The target is a PqqD family protein from a Candidatus Competibacteraceae bacterium, possibly a single domain of it: MNAVYKRQDRVVTREIAGEVLLVPIHGDVADMNYLFMLNPVSAHIWQRLDGATPVSAIVESVCETFEVDPTQAEQDTSAFLDDLLSSNLLTRVEP

The starting design is a 64-residue minibinder: SPPMMEKIGSYDEFLKIFYRLRKKLFKAAANDGGDDSWKDDLRWLEKMADKMEERAKKEKKKKQ

This is the structural model for those sequences.
């Protein structure tokens, strides 16, 4: 699917020692009580959720970068995007 | 394999991450030989640890 998503503006992304942390700072979701740690694959996806890159292109990039099964990459990406949406870290860009 | 996204919601959970990242920062500093960016990263982690500790203390007071 060619849906496009964008990181929420109130999420601070911090890379420390090659690991990526997400720090939500708006008051109705995380209120600085929660951090999220991403693995290398999800960090790669997160960095491409820029409001312009369709999910299909992100999945292709995952497959090329991490030499993983395309079906598994699609499923993992979709599940991760659902987790981001549920945590209010992501918004869908409407056409 | 690690999960795609791990939620860290307590001071104790954060301390485990803090010490792991601190160890990696010191190791990178020893190998890089002069780049001080690891110091800024460590300061940020210490600030976050302080914030998480303060919240844990407030939650403990509310339960008492």
């Amino acid at each position: 699917m060619n849906a496009v998503y964008k990181r929420q503006d109130r999420v601070v992304t911090r890379e420390i020692a090659g690991e990526v942390l997400l720090v939500p700072i708006h008051g109705d979701v995380a209120d600085m009580n929660y951090l999220f740690m991403l693995n290398p694959v999800s960090a790669h996806i997160w960095q491409r959720l820029d409001g312009a890159t369709p999910v299909s292109a992100i999945v292709e990039s995952v497959c090329e970068t991490f030499e993983v099964d395309p079906t598994q990459a699609e499923q993992d990406t979709s599940a991760f995007l659902d987790d981001l949406l549920s945590s209010n870290l992501l918004t869908r860009v409407e056409p | 394999s690690p999960p795609m996204m791990e939620k860290i919601g307590s001071y104790d959970e954060f301390l485990k991450i803090f010490y792991r990242l601190r160890k990696k920062l010191f190791k990178a500093a020893a190998n890089d030989g002069g780049d001080d960016s690891w110091k800024d990263d460590l300061r940020w982690l210490e600030k976050m640890a302080d914030k998480m500790e303060e919240r844990a203390k407030k939650e403990k007071k509310k339960k008492q």

The binder's opening loop and short strand run along target L35 to N39, placing M4 and M5 against a patch around target F80. Its first helix faces target I16, A17 and E19, and its second reaches from target R14 to M32 and N33. All structures and outcomes here come from computation, so they are plausible predictions that no experiment has checked. Every mutation is in the binder, and each trial is compared with the parent sequence, the best design up to that point.

Trial 1. What does F14W/R20I do, when F14 rests on target L35 and R20 forms a salt bridge with target E19?

Result: Predicted affinity falls. W14 still rests on L35, but I20 makes no lasting contact. Losing the charge pair is a likely cost, although the bulkier ring may contribute.

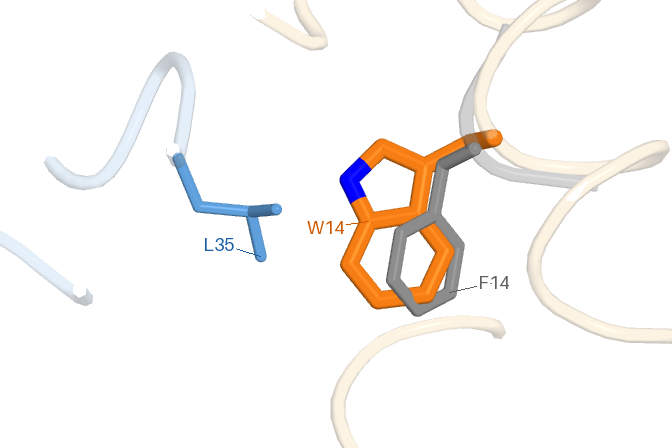
F14W beside target L35, with the old side chain in gray, the new one in orange and target residues in blue. These views use one predicted model apiece and draw its polar contacts as dashes; the text follows the consensus of the predictions, so the two can differ.

Trial 2. How does E6K/G9E/R55K fare? E6 pairs its backbone with target M37, G9 grazes target N33 and Y34, and R55 lies against and hydrogen-bonds to target N33 and M32, the latter through its backbone.

Result: Predicted binding is about the same. K6 keeps the backbone pairing, which needs no particular side chain, and E9 has no steady partner. K55 loses only the bond to M32, while binder M48 and M52 pick up target V23 and L35, perhaps compensating.

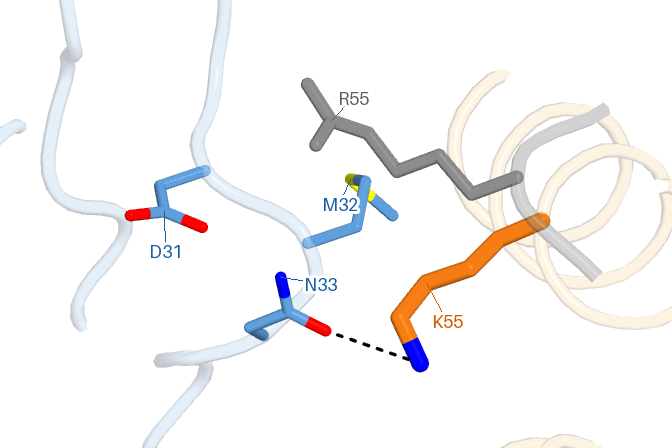
R55K with target D31, M32 and N33.

Trial 3. What about Y19Q/M48L/R55K? Y19 has no regular target contact, M48 touches target M32 and L35, and R55 holds target M32 and N33.

Result: Predicted affinity hardly moves. Q19 stays off the target, L48 keeps only L35, K55 just brushes N33, and binder M52 gains L35. The hydrogen bonds of R55 appear dispensable.

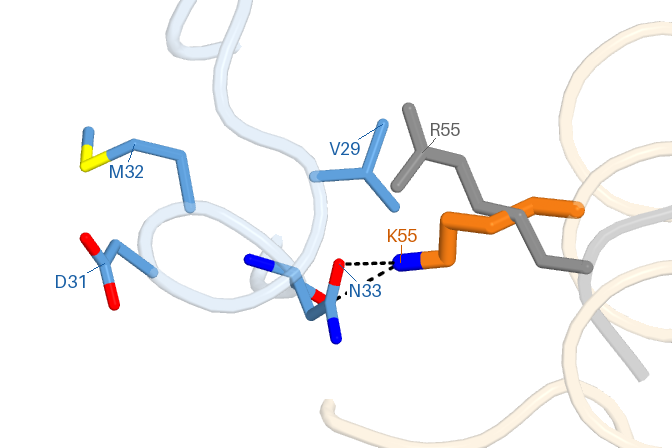
R55K with target V29, D31, M32 and N33.

Trial 4. M5 sits among target F36, L38, F80, D83 and L84, K7 lies on target Y34 and F36, and binder L21 meets target I16 and E19. What follows from M5D/K7V/L21V?

Result: This is a far poorer predicted binder, and it cannot be placed reliably enough to read its contacts. Aspartate would bring a negative charge into a greasy pocket beside the acidic D83, which is a plausible cause, though both valines also shorten contacting side chains.

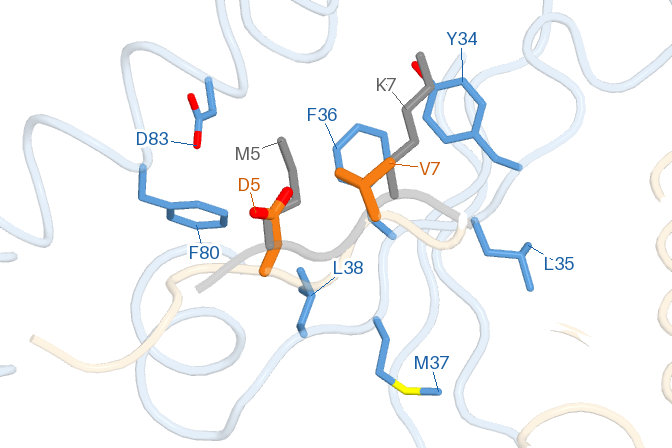
M5D and K7V with target Y34 to L38, F80 and D83.

Trial 5. L25 covers target I16 and A17, and R55 bonds to target M32 and N33. What does L25M/R55Q change?

Result: Predicted binding holds level. M25 keeps I16 and Q55 still hydrogen-bonds to N33. Binder K51 leaves target M32, but K24 gains a bond to the target A17 backbone and M52 reaches N33. These exchanges seem to balance.

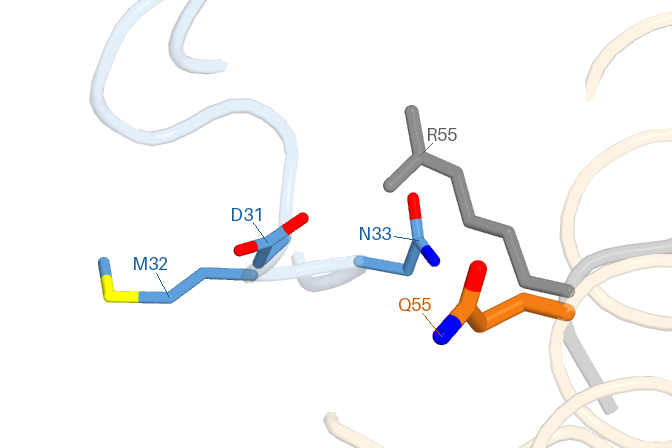
R55Q with target D31, M32 and N33.

Trial 6. What happens with M5A/K24R/R55K? M5 fills the pocket at target F80, K24 touches target A17 and pairs with E19, and R55 meets target M32 and N33.

Result: The combination is predicted to weaken binding. A5 reaches only F80, whereas R24 keeps the salt bridge and adds a bond to the A17 backbone. K55 stays against M32 and N33 without hydrogen bonds. Since R55K has already been tolerated, the emptied pocket is the likeliest cause.

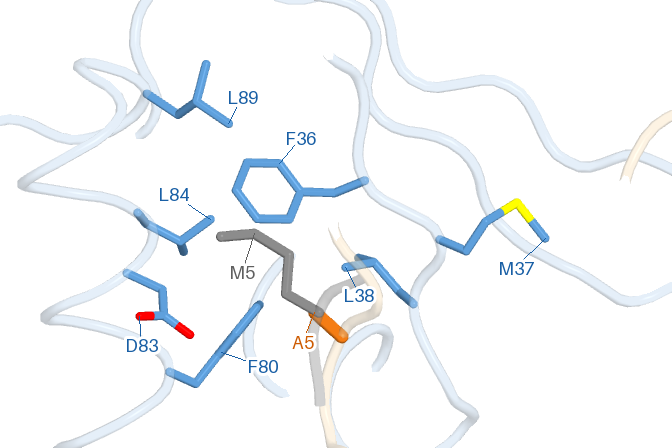
M5A with target F36, L38, F80, D83 and L84.

Trial 7. How does L21M/K24Y/R55W compare? Binder L21 contacts target I16 and E19, K24 contacts target A17 and E19, and R55 bonds to target M32 and N33.

Result: Predicted affinity drops. M21 additionally reaches target L21, but Y24 loses the salt bridge and W55 lies in place without hydrogen bonds. Binder L25 and L45 also slip off target A17 and I16. New contacts elsewhere apparently cannot repay the looser hold on this stretch.

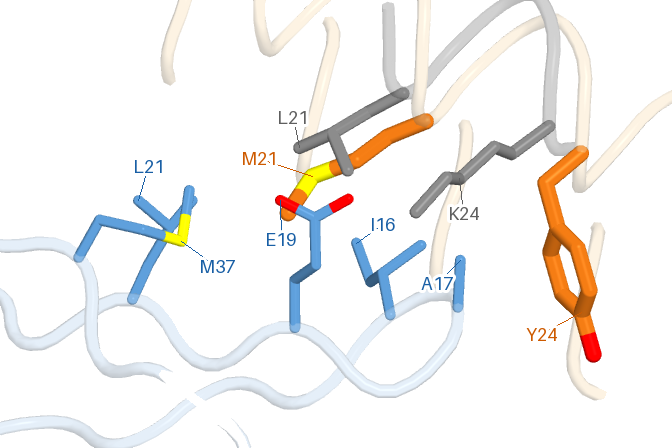
L21M and K24Y with target I16, A17, E19, L21 and M37.

Trial 8. Binder L21 and L25 share target I16 and also touch E19 and A17 respectively, while R55 meets target M32 and N33. What comes of L21I/L25M/R55F?

Result: The variant is a poorer predicted binder. I21 keeps the same partners, F55 makes no hydrogen bonds, and both M25 and K24 lose target A17. L25M was tolerated in trial 5, so suspicion falls on the phenylalanine or on isoleucine's branching close to the helix backbone.

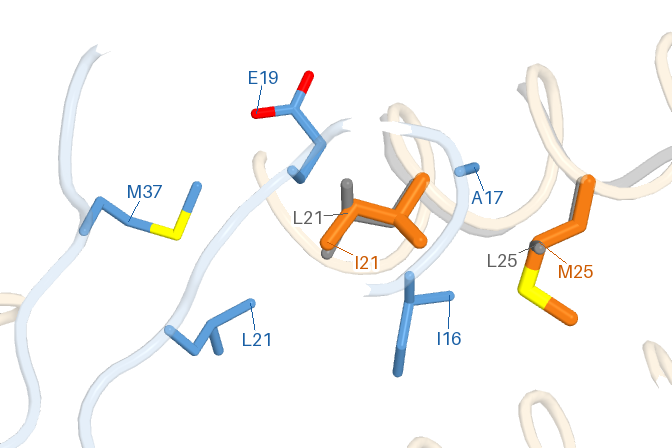
L21I and L25M with target I16, A17, E19, L21 and M37.

Trial 9. What is the effect of P3S/D41Y, given that the P3 backbone bonds to target N39, and D41 pairs with target R14 and touches I16?

Result: Predicted affinity falls sharply. S3 only skims N39, Y41 only skims target E15 and I16, and binder R55 no longer lies against target N33. Tyrosine cannot answer arginine's charge, and serine lacks proline's rigidity, so either mutation could loosen an anchor.

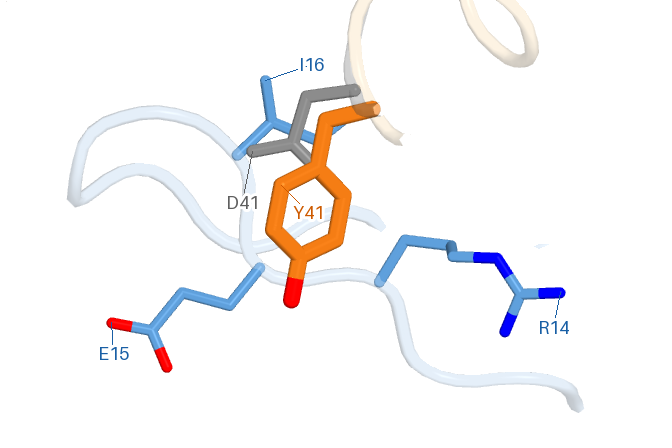
D41Y with target R14, E15 and I16.

Trial 10. Binder L21 leans on target I16 and E19, and R55 on target M32 and N33. Where does L21F/R55S lead?

Result: It is predicted to weaken binding. F21 touches target E19, L21 and M37 but leaves I16, and the short S55 scarcely reaches target D31 to N33. As R55 can lose contacts harmlessly, a poorly fitting ring at 21 is the more likely explanation.

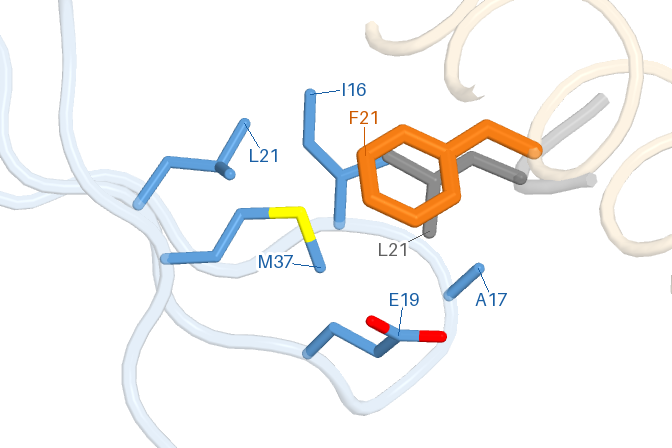
L21F with target I16, A17, E19, L21 and M37.

Trial 11. And L21Y/M48L? Here binder L21 starts on target I16 and E19, and M48 on target M32 and L35.

Result: Predicted binding is much weaker, even though Y21 keeps its partners, adds target L21 and hydrogen-bonds to E19. L48 retains only L35, and binder L25 loses target A17. M48L was tolerated in trial 3, which suggests the tyrosine crowds the site. More contacts need not mean a better fit.

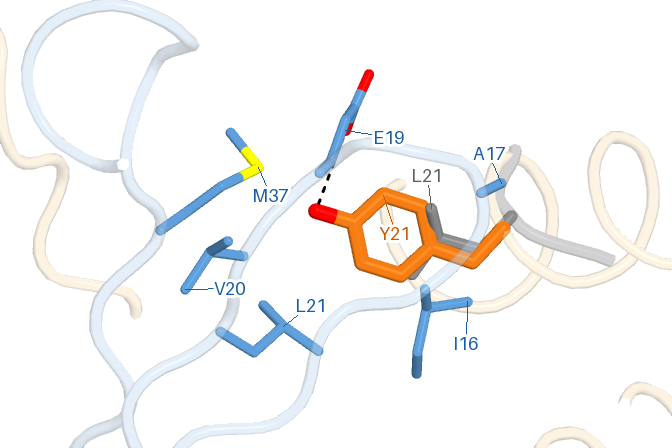
L21Y with target I16, A17, E19, V20, L21 and M37.

Trial 12. E6 pairs with the backbone of target M37, while K24 touches target A17 and forms a salt bridge with E19. What does E6A/K24Y do?

Result: Predicted affinity declines. A6 preserves the backbone pairing, Y24 keeps only A17, and binder R55 no longer rests on target M32. As in trial 7, the missing positive charge beside E19 may be responsible.

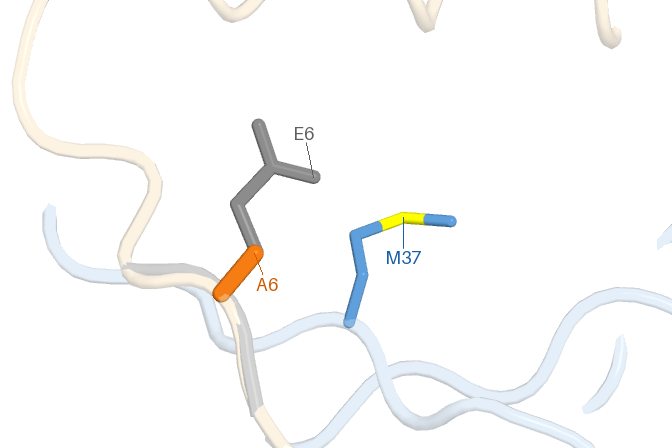
E6A with target M37.

Trial 13. W44 spreads over target R14, I16, L21 and V23, and R55 holds target M32 and N33. How does W44Y/R55K turn out?

Result: There is little change in predicted binding, although Y44 keeps only R14 and K55 is left grazing N33. Tryptophan's broad footprint seems to be worth less than it looks, and a smaller ring may suffice.

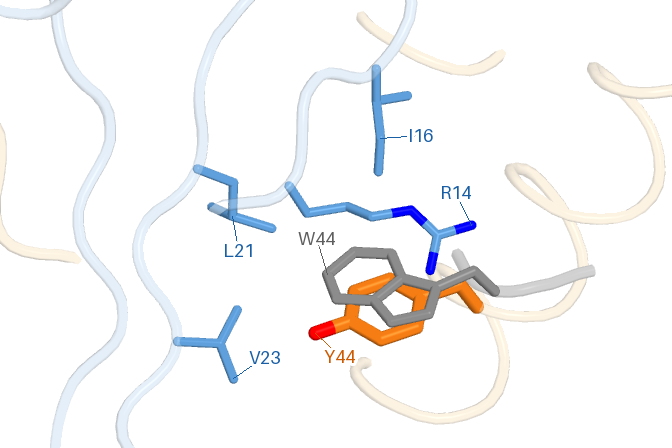
W44Y with target R14, I16, L21 and V23.

Trial 14. What of G9T/K24V, where G9 brushes target N33 and Y34, and K24 engages target A17 and E19?

Result: This is a poorer predicted binder. T9 just reaches N33, and V24 keeps A17 but cannot pair with E19. The binder D40 backbone gains a bond to target R14, while L25 loses A17. The salt bridge is again a suspect, though replacing a flexible loop glycine could also cost something.

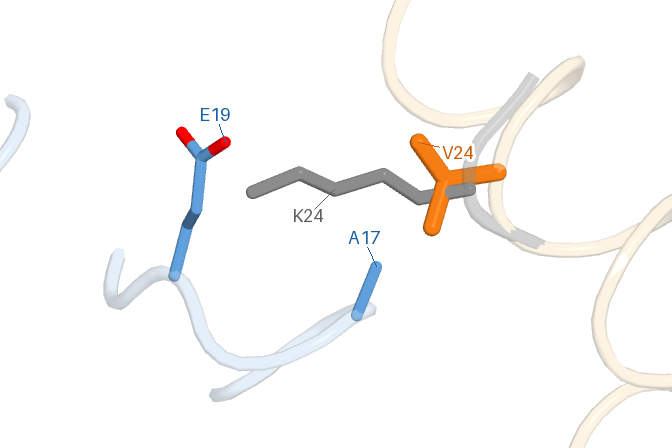
K24V with target A17 and E19.

Trial 15. E6 bonds through its backbone to target M37, and L25 lies over target I16 and A17. What happens under E6D/L25Q?

Result: The pair is predicted to weaken binding greatly. D6 keeps the backbone bond. Q25 touches A17 and bonds to its backbone, but both it and binder L21 lose I16. A polar amide probably covers that hydrophobic side chain badly, and aspartate's low preference for strands may add to the damage.

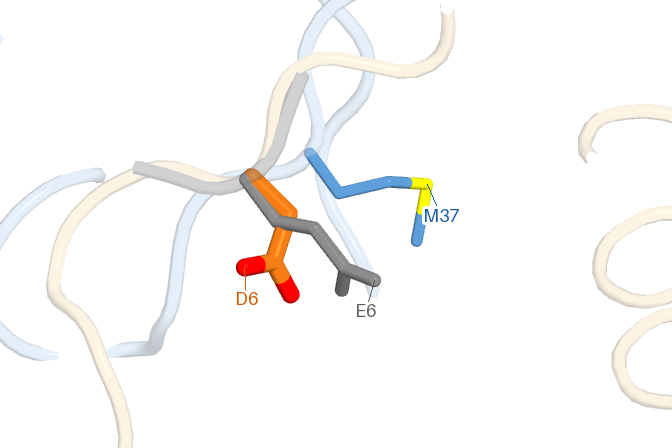
E6D with target M37.

Trial 16. How does W44F/M52F/K57I fare? W44 covers target R14, I16, L21 and V23, M52 only grazes target M32, and K57 has no lasting contact.

Result: Predicted affinity rises, and this becomes the parent sequence. F44 keeps R14 and I16, F52 settles against target N33 and Y34, and I57 stays clear of the target. The ring at 52 plausibly fills space that methionine left open, but the three mutations are not tested separately.

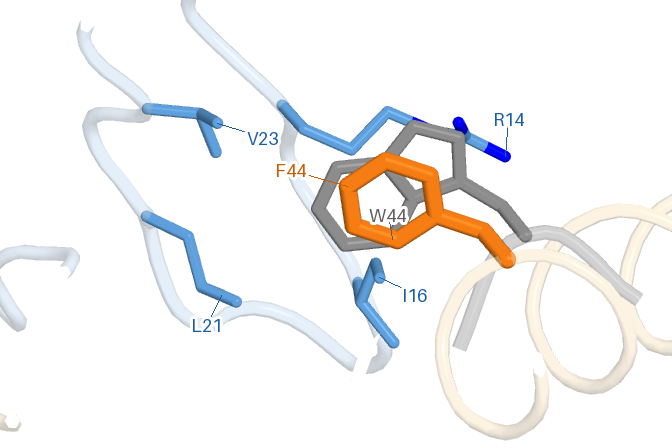
W44F with target R14, I16, L21 and V23.

Trial 17. In the new parent sequence, E6 still pairs with target M37 and F14 rests on target L35. What does E6R/F14A bring?

Result: Predicted binding weakens. R6 keeps the backbone bond, but A14 hardly reaches L35, even if binder F18 now does. Among other shifts, binder R55 loses a bond to the target N33 backbone. With a positive charge at 6 tolerated in trial 2, removing the ring probably matters more, perhaps by leaving a cavity.

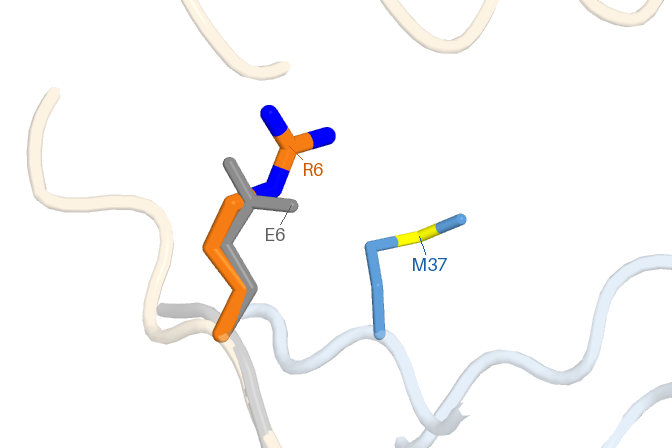
E6R with target M37.

Trial 18. M48 now touches target M32, and K51 makes glancing contact with target V29 and M32. What is the effect of M48L/K51V?

Result: The pair is predicted to strengthen binding and is carried into the parent sequence. L48 keeps M32, and V51 nestles against target V29, A30 and M32. Binder F44 trades target I16 for V23, I8 leaves target M37, and the D40 backbone bonds to target R14. Valine likely suits this nonpolar patch better than charged lysine does, though L48 may help to seat it.

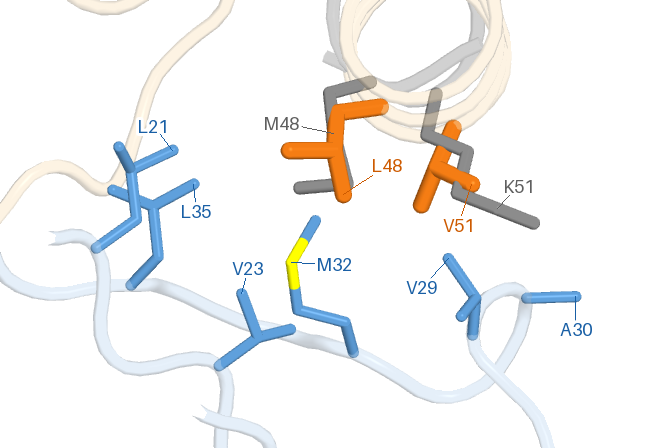
K51V and M48L with target L21, V23, V29, A30, M32 and L35.

Trial 19. K7 lies across target Y34 and F36, while D12 and F26 have no steady target partners. What does K7E/D12K/F26L do?

Result: Predicted affinity falls. E7 keeps both aromatic partners, K12 and L26 stay off the target, and binder I8 and F44 regain target M37 and I16. The contacts do not explain the loss.

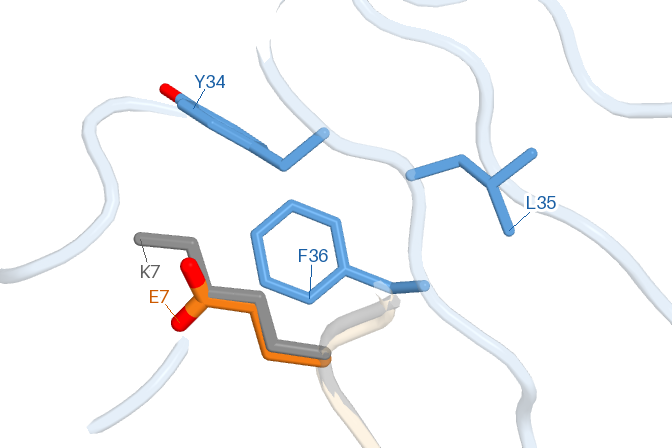
K7E with target Y34, L35 and F36.

The best design is therefore that of trial 18. It carries W44F/M48L/K51V/M52F/K57I, has a confidently modelled interface and is a better predicted binder than the start: SPPMMEKIGSYDEFLKIFYRLRKKLFKAAANDGGDDSWKDDLRFLEKLADVFEERAIKEKKKKQ

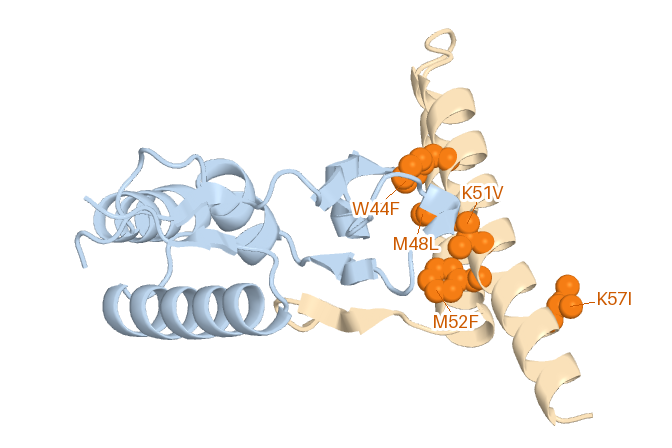
The final complex, with the target in pale blue, the binder in pale orange and the side chains that differ from the start as orange spheres.

What, then, does this target want? Because the mutations come in groups, the lessons for single positions are inferences. The predictions favor a binder whose backbone pairs with target L35, M37 and N39, with P3 retained and a long hydrophobic side chain such as M5 in the pocket at target F80. They favor phenylalanine at 14 over target L35, leucine at 21, and leucine or methionine at 25 over target I16. Charges should be complementary, with R20 and K24 facing target E19, and D41 facing target R14.

Along the second helix, the predictions favor compact nonpolar side chains and plain aromatic rings: F44 at target R14 and V23, then L48, V51 and F52 over the stretch from target V29 to L35. Position 55 is more forgiving, accepting lysine or glutamine. They argue against shrinking or charging position 5, putting rings at 21 or a polar group at 25, and giving up the salt bridges.